Computed effects of sequential replacements in an antibody Fv against a phage ABA sandwich domain-containing protein

The target was a phage ABA sandwich domain-containing protein of bacterial origin, and the binder was an antibody Fv made of a heavy (H:) and a light (L:) variable domain. Every structure and every binding outcome described here came from computation; none was measured.

Target sequence: MREQLISAGLWDPSNPNNPARSITAARQVMRRLAVRFRYQGQDAKGHYEYVVYEPQTGSTIATGRGETPAIAICRAALQARRRN

Starting design: VH: QVQLVQSGAEVKKPGSSVKVSCKASGGIFKNLIIGWVRQAPGQGLEWVGSVIASYGTTNYARKFQGRVTITADKSSNIAYMELTSLRFEDTAVYYCARVYGDYDYSSGDFLGIDVEVWGQGTTVTVSS VL: QSALTQPPSASGSPGQSVTISCTGTYNDIGNGDYVSWYQQHAGKVPKLMIFETDLRPSGVPDRFSGSKSGNTASLTVSGLQAEDEADYYCSSGVKGKLLLVFGGGTKLTVL

Predicted structure:
């Protein structure tokens, strides 16, 4: 996860924190994208869902799911970057 | 397209009341926070208050406490602001606004509070 | 309620940089609260230019930048253009409340 984020230009290689293990660091990934995102809920397995959206249209740009909020946020950010 | 469409201009006498409506469209009413901001002629932006549509929870700026009521009707996707005991100083354009609030119910902290979408504004004129 | 202080006016020539200040207190800006900036052309609705202190929404030119130090947030407009002539407002949340405060606004004139 951390290496994928660095390759996408979403994480500073000199920052030792792992965004997949820290919701605070995962939120910094979203700040680097300069996007809006929100928590959508948990599925039947308890996996977290986060979405990146365009406020003016209400459209979902990307969705991320994970066992933790941090993983879900990072996956949503990676999907948002790939669609740009 | 996310839009906030407000009711038309109002002319009111001092001491009366006005109720401005704001209809949200574009599938945004889930978890919707609607704020109200006013702007008197030639003046700056002034926060009036807000409502969390899903809970009906309100927060009013101190200046308006006791004179303002902000409500939301989830069934119609319409929010309302009612201002009573109108004064000449209440002459302004009143905007409804879709508010972004990054808040955590467990901590009660609001990070990144701002206005994402503005309504077109409703001119309220208080004149004798 | 707390107020944010902005200079009432600012000016610059095309191509120059102009910085607009927004000064609050520790409870508004200094304690890590985010600042947002709005542009309003005459007769138009405001537009969000900066959120979370220094982030630009999609469609906002990169010549608009935000920063914060201590109790003061700043909006910098570089490469000034005639279309940048507008009123600019800063805003911050009130801690623990779903409540915004606005600065008094700054009229930016492009000379």

Residues were numbered sequentially along each chain, not by an antibody scheme. Target residues are always labeled as such; binder residues carry a chain prefix.

In its modelled pose, the starting design sat across a strongly basic part of the target. The light chain met the end of a helix: L:E52 and L:D54, both in CDR-L2, formed salt bridges with target R31, and L:E52 added a backbone hydrogen bond to the same residue. Beside them, L:L55 packed against target R31 and A34, and the framework residue L:F51 against target A34 and R36. CDR-H3 covered the adjoining loop and strand. There H:D114 and H:E116 formed salt bridges with target R36, H:E116 also bonded to target Y53, and H:Y100 packed on target R36 while its side chain bonded to the backbone of target F37. H:R98 bonded to the backbone of target P55 but lay close to the like-charged target R38. At the edge, H:V2 paired backbone to backbone with target Q56.

Each trial below changed the template, meaning the best design up to that point. The starting design was the first template.

1. Trial 1 made the replacement H:D114T in CDR-H3. The predicted outcome of H:D114T was no real change in binding to the target, and the template stayed as it was. H:D114 had formed a salt bridge with target R36; the uncharged threonine kept only a hydrogen bond to it. The side chain of H:Y100 also lost its bond to the backbone of target F37. In return, H:G112 gained a backbone bond to target R36, and H:V2 and H:V117 packed on target G58 and T57. These gains may have offset the lost charge pairing, since H:E116 still faced target R36.

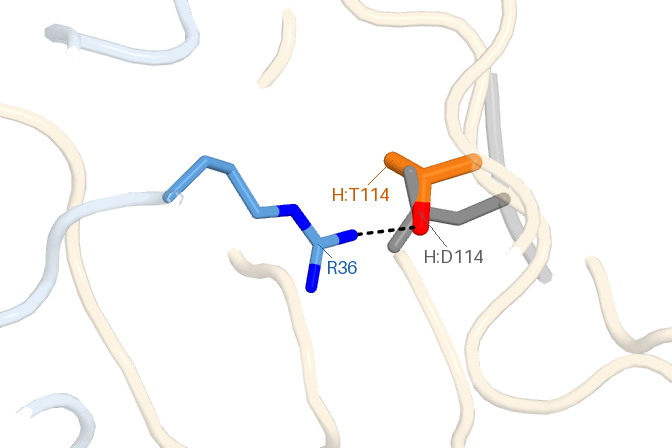
Close-up of H:D114T, with the old side chain in gray, the new one in orange and target R36 in blue. The close-ups each come from a single predicted structure, whose polar contacts are dashed; the description keeps to bonds found in a majority of the models.

2. Trial 2 made the replacement L:L55Y in CDR-L2. L:L55Y, within the binding region of the binder, was predicted to disfavor binding to the target strongly, and the template was kept. Leucine had packed on target R31 and A34. With tyrosine, no reliable placement was found, so the contacts could not show why the larger, more polar side chain fared badly.

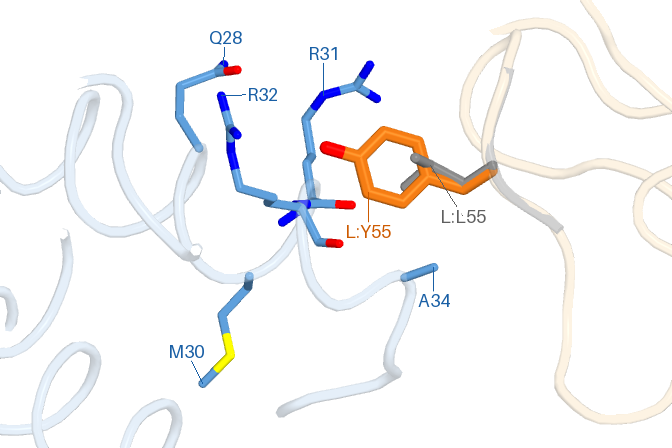
Close-up of L:L55Y, laid onto the earlier design's pose, with target Q28, M30, R31, R32 and A34.

3. Trial 3 made the replacement L:E52Y in CDR-L2. L:E52Y was predicted to disfavor complex formation, by a large margin, and the template was kept. The backbone bond from position 52 to target R31 survived, but the salt bridge did not. The pose also shifted, and H:E116 no longer packed on target P55. The likely reason is charge: tyrosine cannot replace glutamate as an acidic partner for arginine.

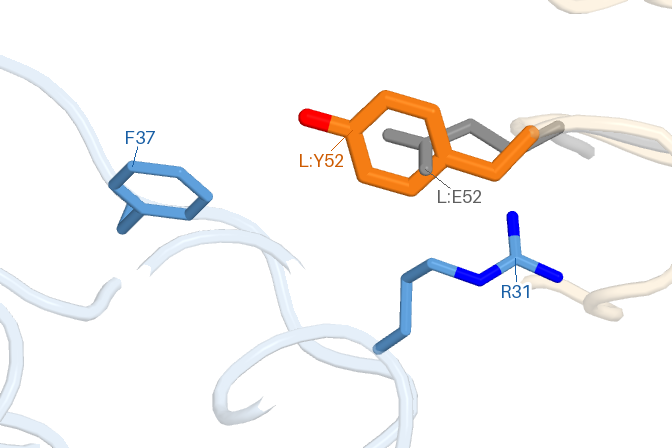
Close-up of L:E52Y, with target R31 and F37.

4. Trial 4 made the replacement L:L55W in CDR-L2. Predicted affinity for the target after L:L55W was plainly reduced, and the template was kept. Tryptophan still packed on target R31 and A34, as leucine had. Elsewhere, H:Y103 gained packing on target Y39, and H:Y105 both packed on and bonded to target Y48. The one listed loss was the backbone bond from L:E52 to target R31, which the bulkier neighbor may have disturbed.

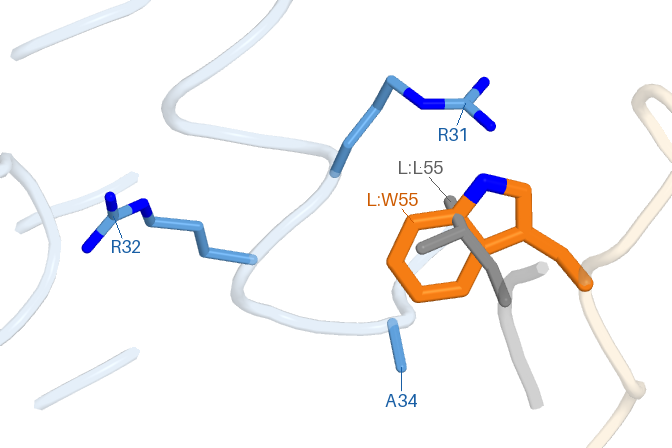
Close-up of L:L55W, with target R31, R32 and A34.

5. Trial 5 combined the replacements H:Y55S and H:T58A, both in CDR-H2. The predicted outcome of the pair was no real change in binding to the target, and the template stayed as it was. Neither original residue had held a steady contact with the target, and neither new one did. The only listed difference was a backbone-to-backbone bond between H:Q1 and target T57. The result fits a part of CDR-H2 that lay away from the modelled interface.

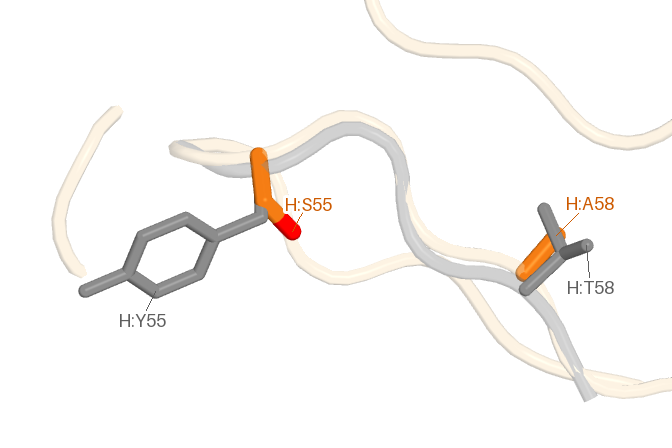
Close-up of H:Y55S and H:T58A, with the old binder laid onto the new pose; no target residue is close enough to be drawn.

6. Trial 6 combined the replacements L:R56F and L:S58N in CDR-L2. The pair, within the binding region of the binder, was predicted to disfavor binding to the target, and the template was kept. Position 56 only grazed target A34 with either side chain. Position 58 grazed target E54 before and after, with asparagine also reaching the edge of target Q56. The contacts therefore do not explain the loss, nor do they show which replacement caused it.

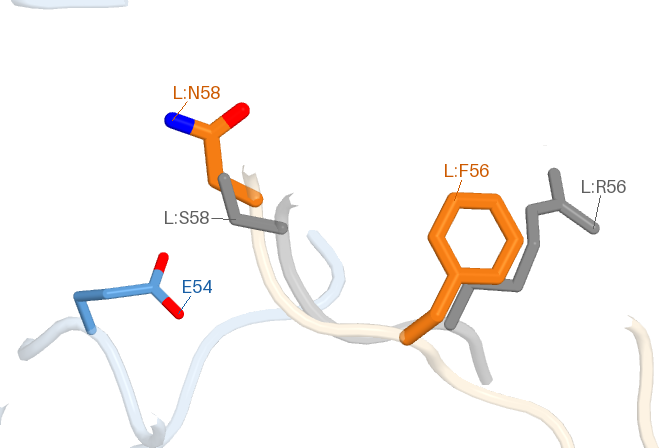
Close-up of L:R56F and L:S58N, with target E54.

7. Trial 7 combined the replacements L:F51A, in the framework, and L:D54T, in CDR-L2. Together they were predicted to disfavor complex formation, and the template was kept. L:F51 had packed on target A34 and R36, whereas the small alanine only brushed target R36. L:D54 had formed a salt bridge with target R31, which threonine reduced to a hydrogen bond. L:L55 also stopped packing on target R31. Lost aromatic surface and lost charge could each have contributed, and the trial does not separate them.

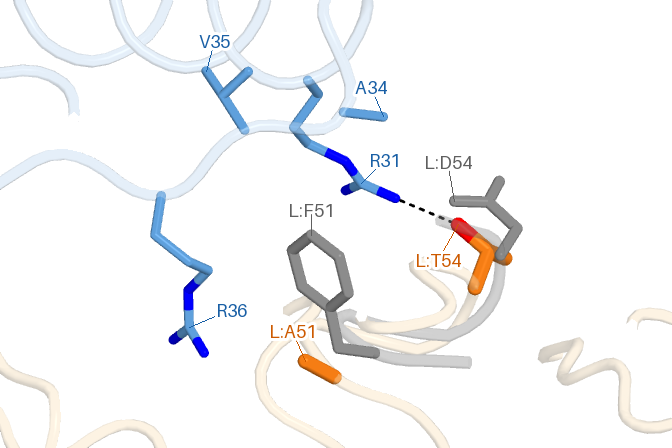
Close-up of L:F51A and L:D54T, with target R31, A34, V35 and R36.

8. Trial 8 combined the replacements H:D114E in CDR-H3 and L:L55R in CDR-L2. Predicted affinity for the target after the pair was greatly reduced, and the template was kept. No dependable pose was obtained, so neither new side chain could be assigned contacts. H:D114E kept the negative charge that had faced target R36. L:L55R placed a positive charge where leucine had packed on target R31, and repulsion there is a plausible but unproven cause.

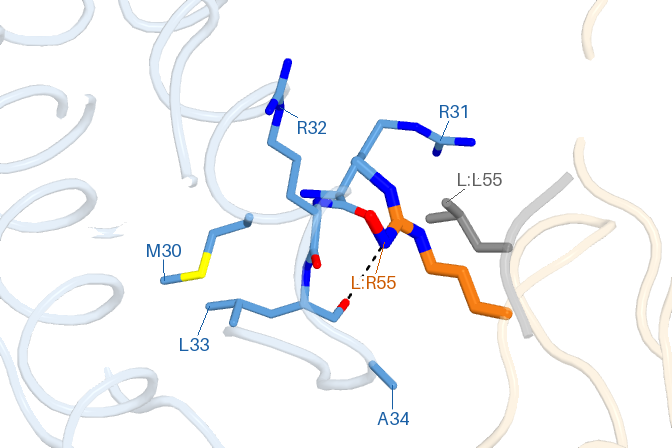
Close-up of L:L55R, with target M30, R31, R32, L33 and A34.

9. Trial 9 combined the replacements H:F29Q in CDR-H1 and L:G96S in CDR-L3. The predicted outcome of the pair was a gain in binding to the target, and both replacements were carried forward in a new template. H:F29 had made no steady contact; glutamine packed on target R38. Position 96 of the light chain touched nothing steadily before or after. A polar side chain may suit the charged surroundings of target R38 better than phenylalanine, but the trial cannot assign the gain to either replacement.

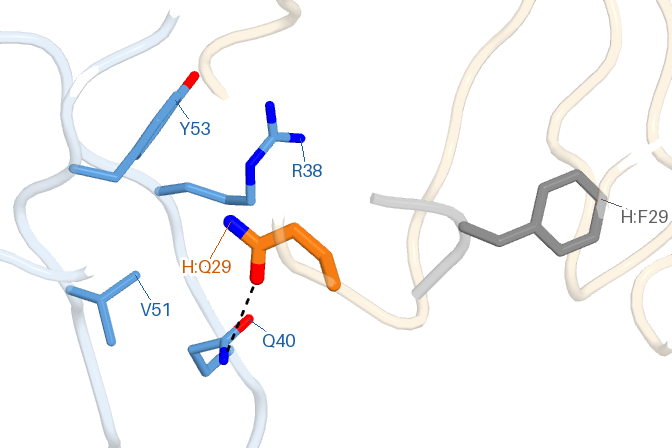
Close-up of H:F29Q, with the old binder laid onto the new pose and target R38, Q40, V51 and Y53.

10. Trial 10 combined the replacements H:D104Q in CDR-H3 and L:D54Y in CDR-L2. The pair, within the binding region of the binder, was predicted to disfavor binding to the target strongly, and the template from trial 9 was kept. In that template H:D104 formed a salt bridge with target R27, and L:D54 one with target R31. Both replacements left their positions without steady contacts. Backbone bonds from H:Y103 to target R27 and from L:E52 to target R31 also went. New bonds from H:N31 and L:Y34 did not make up the difference. Removing acidic groups facing arginines probably mattered, though the share of each is unknown.

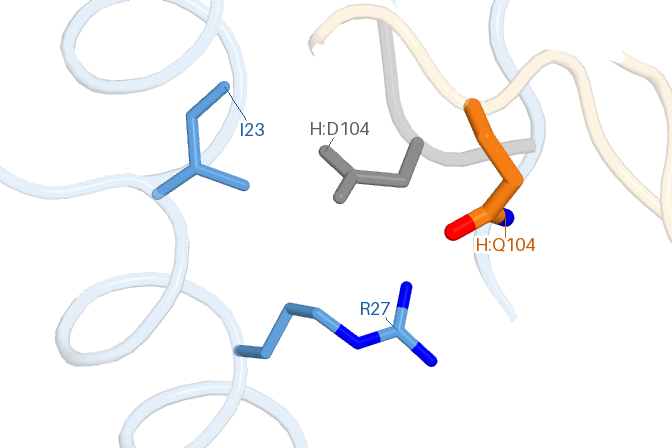
Close-up of H:D104Q, with target I23 and R27.

11. Trial 11 made the replacement H:Y103E in CDR-H3. H:Y103E was predicted to favor complex formation, and it was carried forward in a new template beside H:F29Q and L:G96S. The backbone bond from position 103 to target R27 disappeared, as did the salt bridge from H:D104 to that arginine, and glutamate itself only grazed target Y39. Nearby, however, H:Y105 now packed on target I23 and Y39. The gain may thus have come through this aromatic neighbor rather than through direct contact by H:E103.

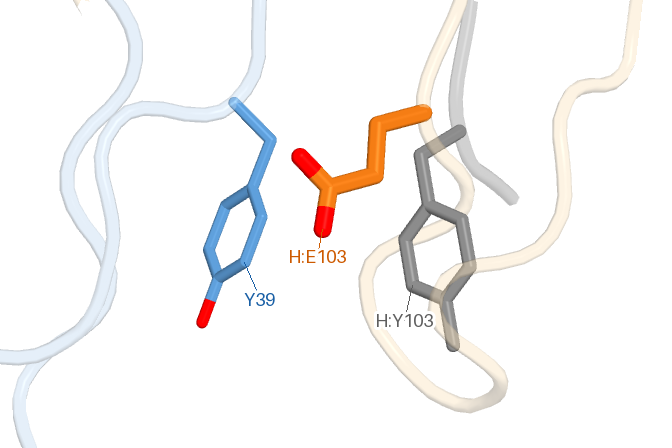
Close-up of H:Y103E, with target Y39.

12. Trial 12 made the replacement H:E116K in CDR-H3. Predicted affinity for the target after H:E116K was greatly reduced, and the template from trial 11 was kept. H:E116 had formed a salt bridge with target R36, packed on target R36, Y53 and P55, and bonded to target Y53 and, through its backbone, to target Q56. No trustworthy pose emerged with lysine. Reversing the charge opposite target R36 would be expected to turn attraction into repulsion.

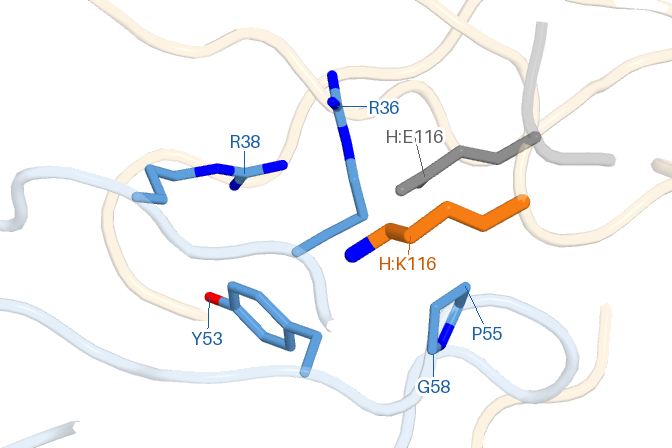
Close-up of H:E116K, with target R36, R38, Y53, P55 and G58.

13. Trial 13 combined the replacements H:R98K and H:E103D, both in CDR-H3. The predicted outcome of the pair was a loss of binding to the target, and the template was kept. The side chain of H:R98 had bonded to the backbone of target P55; lysine only skimmed target Y53. H:D103 regained a backbone bond to target R27, and H:Q29 bonded to target R38. The pose shifted, however, and H:V2 lost its pairing with target Q56 and its packing there and on target T57. Lysine keeps the charge but has fewer hydrogen-bonding groups than arginine, which may have contributed.

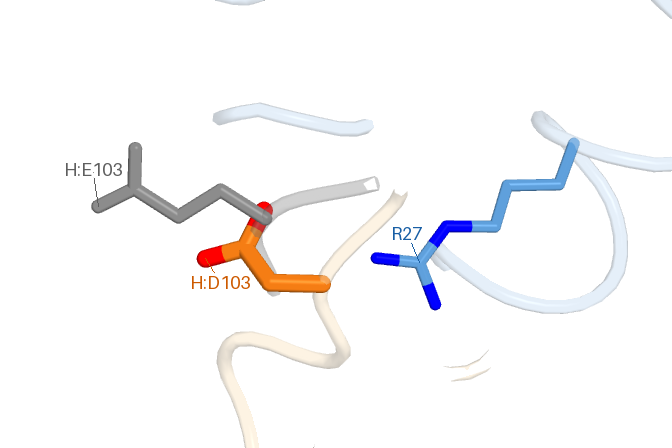
Close-up of H:E103D, with the old binder laid onto the new pose and target R27.

14. Trial 14 combined the replacements H:V117S in CDR-H3 and L:F51M in the framework. The pair, at the binding surface, was predicted to disfavor binding to the target strongly, and the template was kept. H:V117 had grazed target P55 and Q56, and serine made no steady contact. L:M51 still packed on target R36, as phenylalanine had. The backbone bond from H:E116 to target Q56 was lost. These changes look modest beside so large a drop, so the contacts explain it only in part.

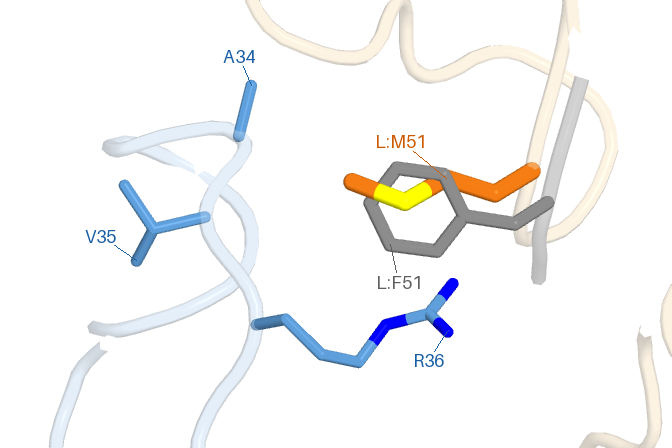
Close-up of L:F51M, with target A34, V35 and R36.

15. Trial 15 combined the replacements H:Q29Y in CDR-H1 and L:L55D in CDR-L2. Together they were predicted to disfavor complex formation by a large margin, and the template was kept. Tyrosine at H:29 retained the glutamine's packing on target R38 and Y53 and its bond to the backbone of target G58. Aspartate at L:55 merely grazed target R31, losing leucine's packing there and on target A34. H:K30 also left target Q40, and H:E116 lost its backbone bond to target Q56. The missing nonpolar contact at L:55 is a likely contributor, but the replacements were not tested apart.

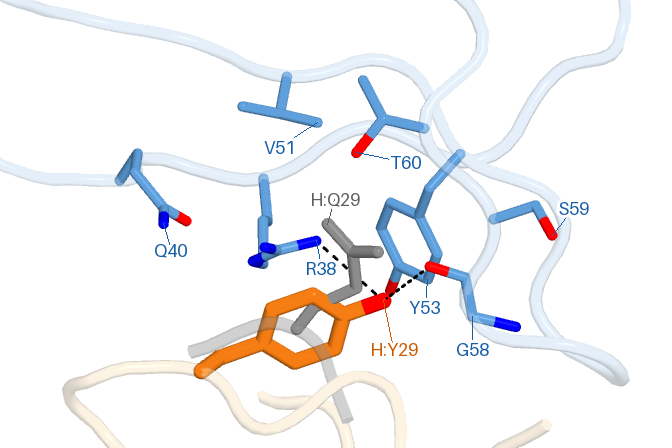
Close-up of H:Q29Y, with target R38, Q40, V51, Y53, G58, S59 and T60.

The best design overall was therefore the template from trial 11: the starting design with H:F29Q, L:G96S and H:Y103E. It was predicted to bind far better than the starting design, with a confidently modelled interface.

Best design: VH: QVQLVQSGAEVKKPGSSVKVSCKASGGIQKNLIIGWVRQAPGQGLEWVGSVIASYGTTNYARKFQGRVTITADKSSNIAYMELTSLRFEDTAVYYCARVYGDEDYSSGDFLGIDVEVWGQGTTVTVSS VL: QSALTQPPSASGSPGQSVTISCTGTYNDIGNGDYVSWYQQHAGKVPKLMIFETDLRPSGVPDRFSGSKSGNTASLTVSGLQAEDEADYYCSSGVKSKLLLVFGGGTKLTVL

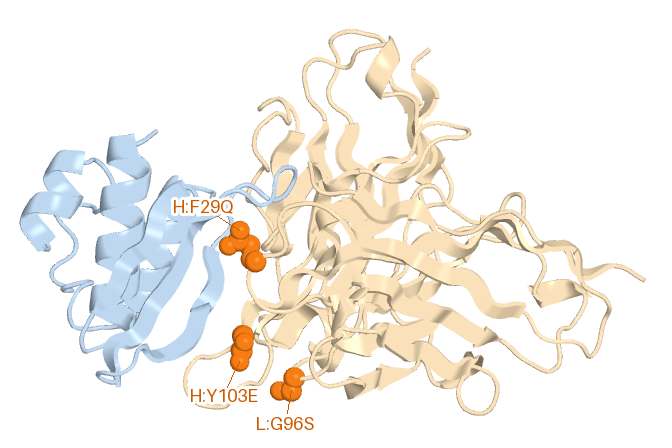
The whole final complex, with the target in pale blue, the binder in pale orange and the side chains that differ from the starting design as orange spheres.

What this target wants from a binder

The predictions favor acidic side chains facing the target's arginines. The clearest cases are L:E52 opposite target R31 and H:E116 opposite target R36, where single replacements by tyrosine and lysine, respectively, each brought a large predicted loss. L:D54 also paired with target R31, and its replacements lost, but always alongside another change. Not every acid was equally necessary: H:D114T was neutral, and the best design did without the salt bridge from H:D104 to target R27, using H:D102 there instead.

Between these charges, the predictions favor a leucine at L:55, packed on target R31 and A34. Tyrosine and tryptophan lost when tested alone; arginine and aspartate lost in combinations. An aromatic residue at L:51 is a reasonable choice against target R36, although alanine and methionine were tried only with other replacements.

Along the strands and the following loop, the predictions favor H:R98 bonded to the backbone of target P55, glutamine at H:29 near target R38, Y53 and G58, and H:Y105 packed among target I23, Y39, Y48 and P69. The support for H:R98 and H:Q29 comes from paired replacements, and H:Y105 was never replaced itself. Glutamate at H:103 is better supported, having gained when tested alone.

What the predictions advise against is placing positive charge opposite target R36, removing the acid at L:52, or altering L:L55. H:Y55 and H:T58 lay outside the contacts and tolerated change together, so they offer more freedom but little evident leverage.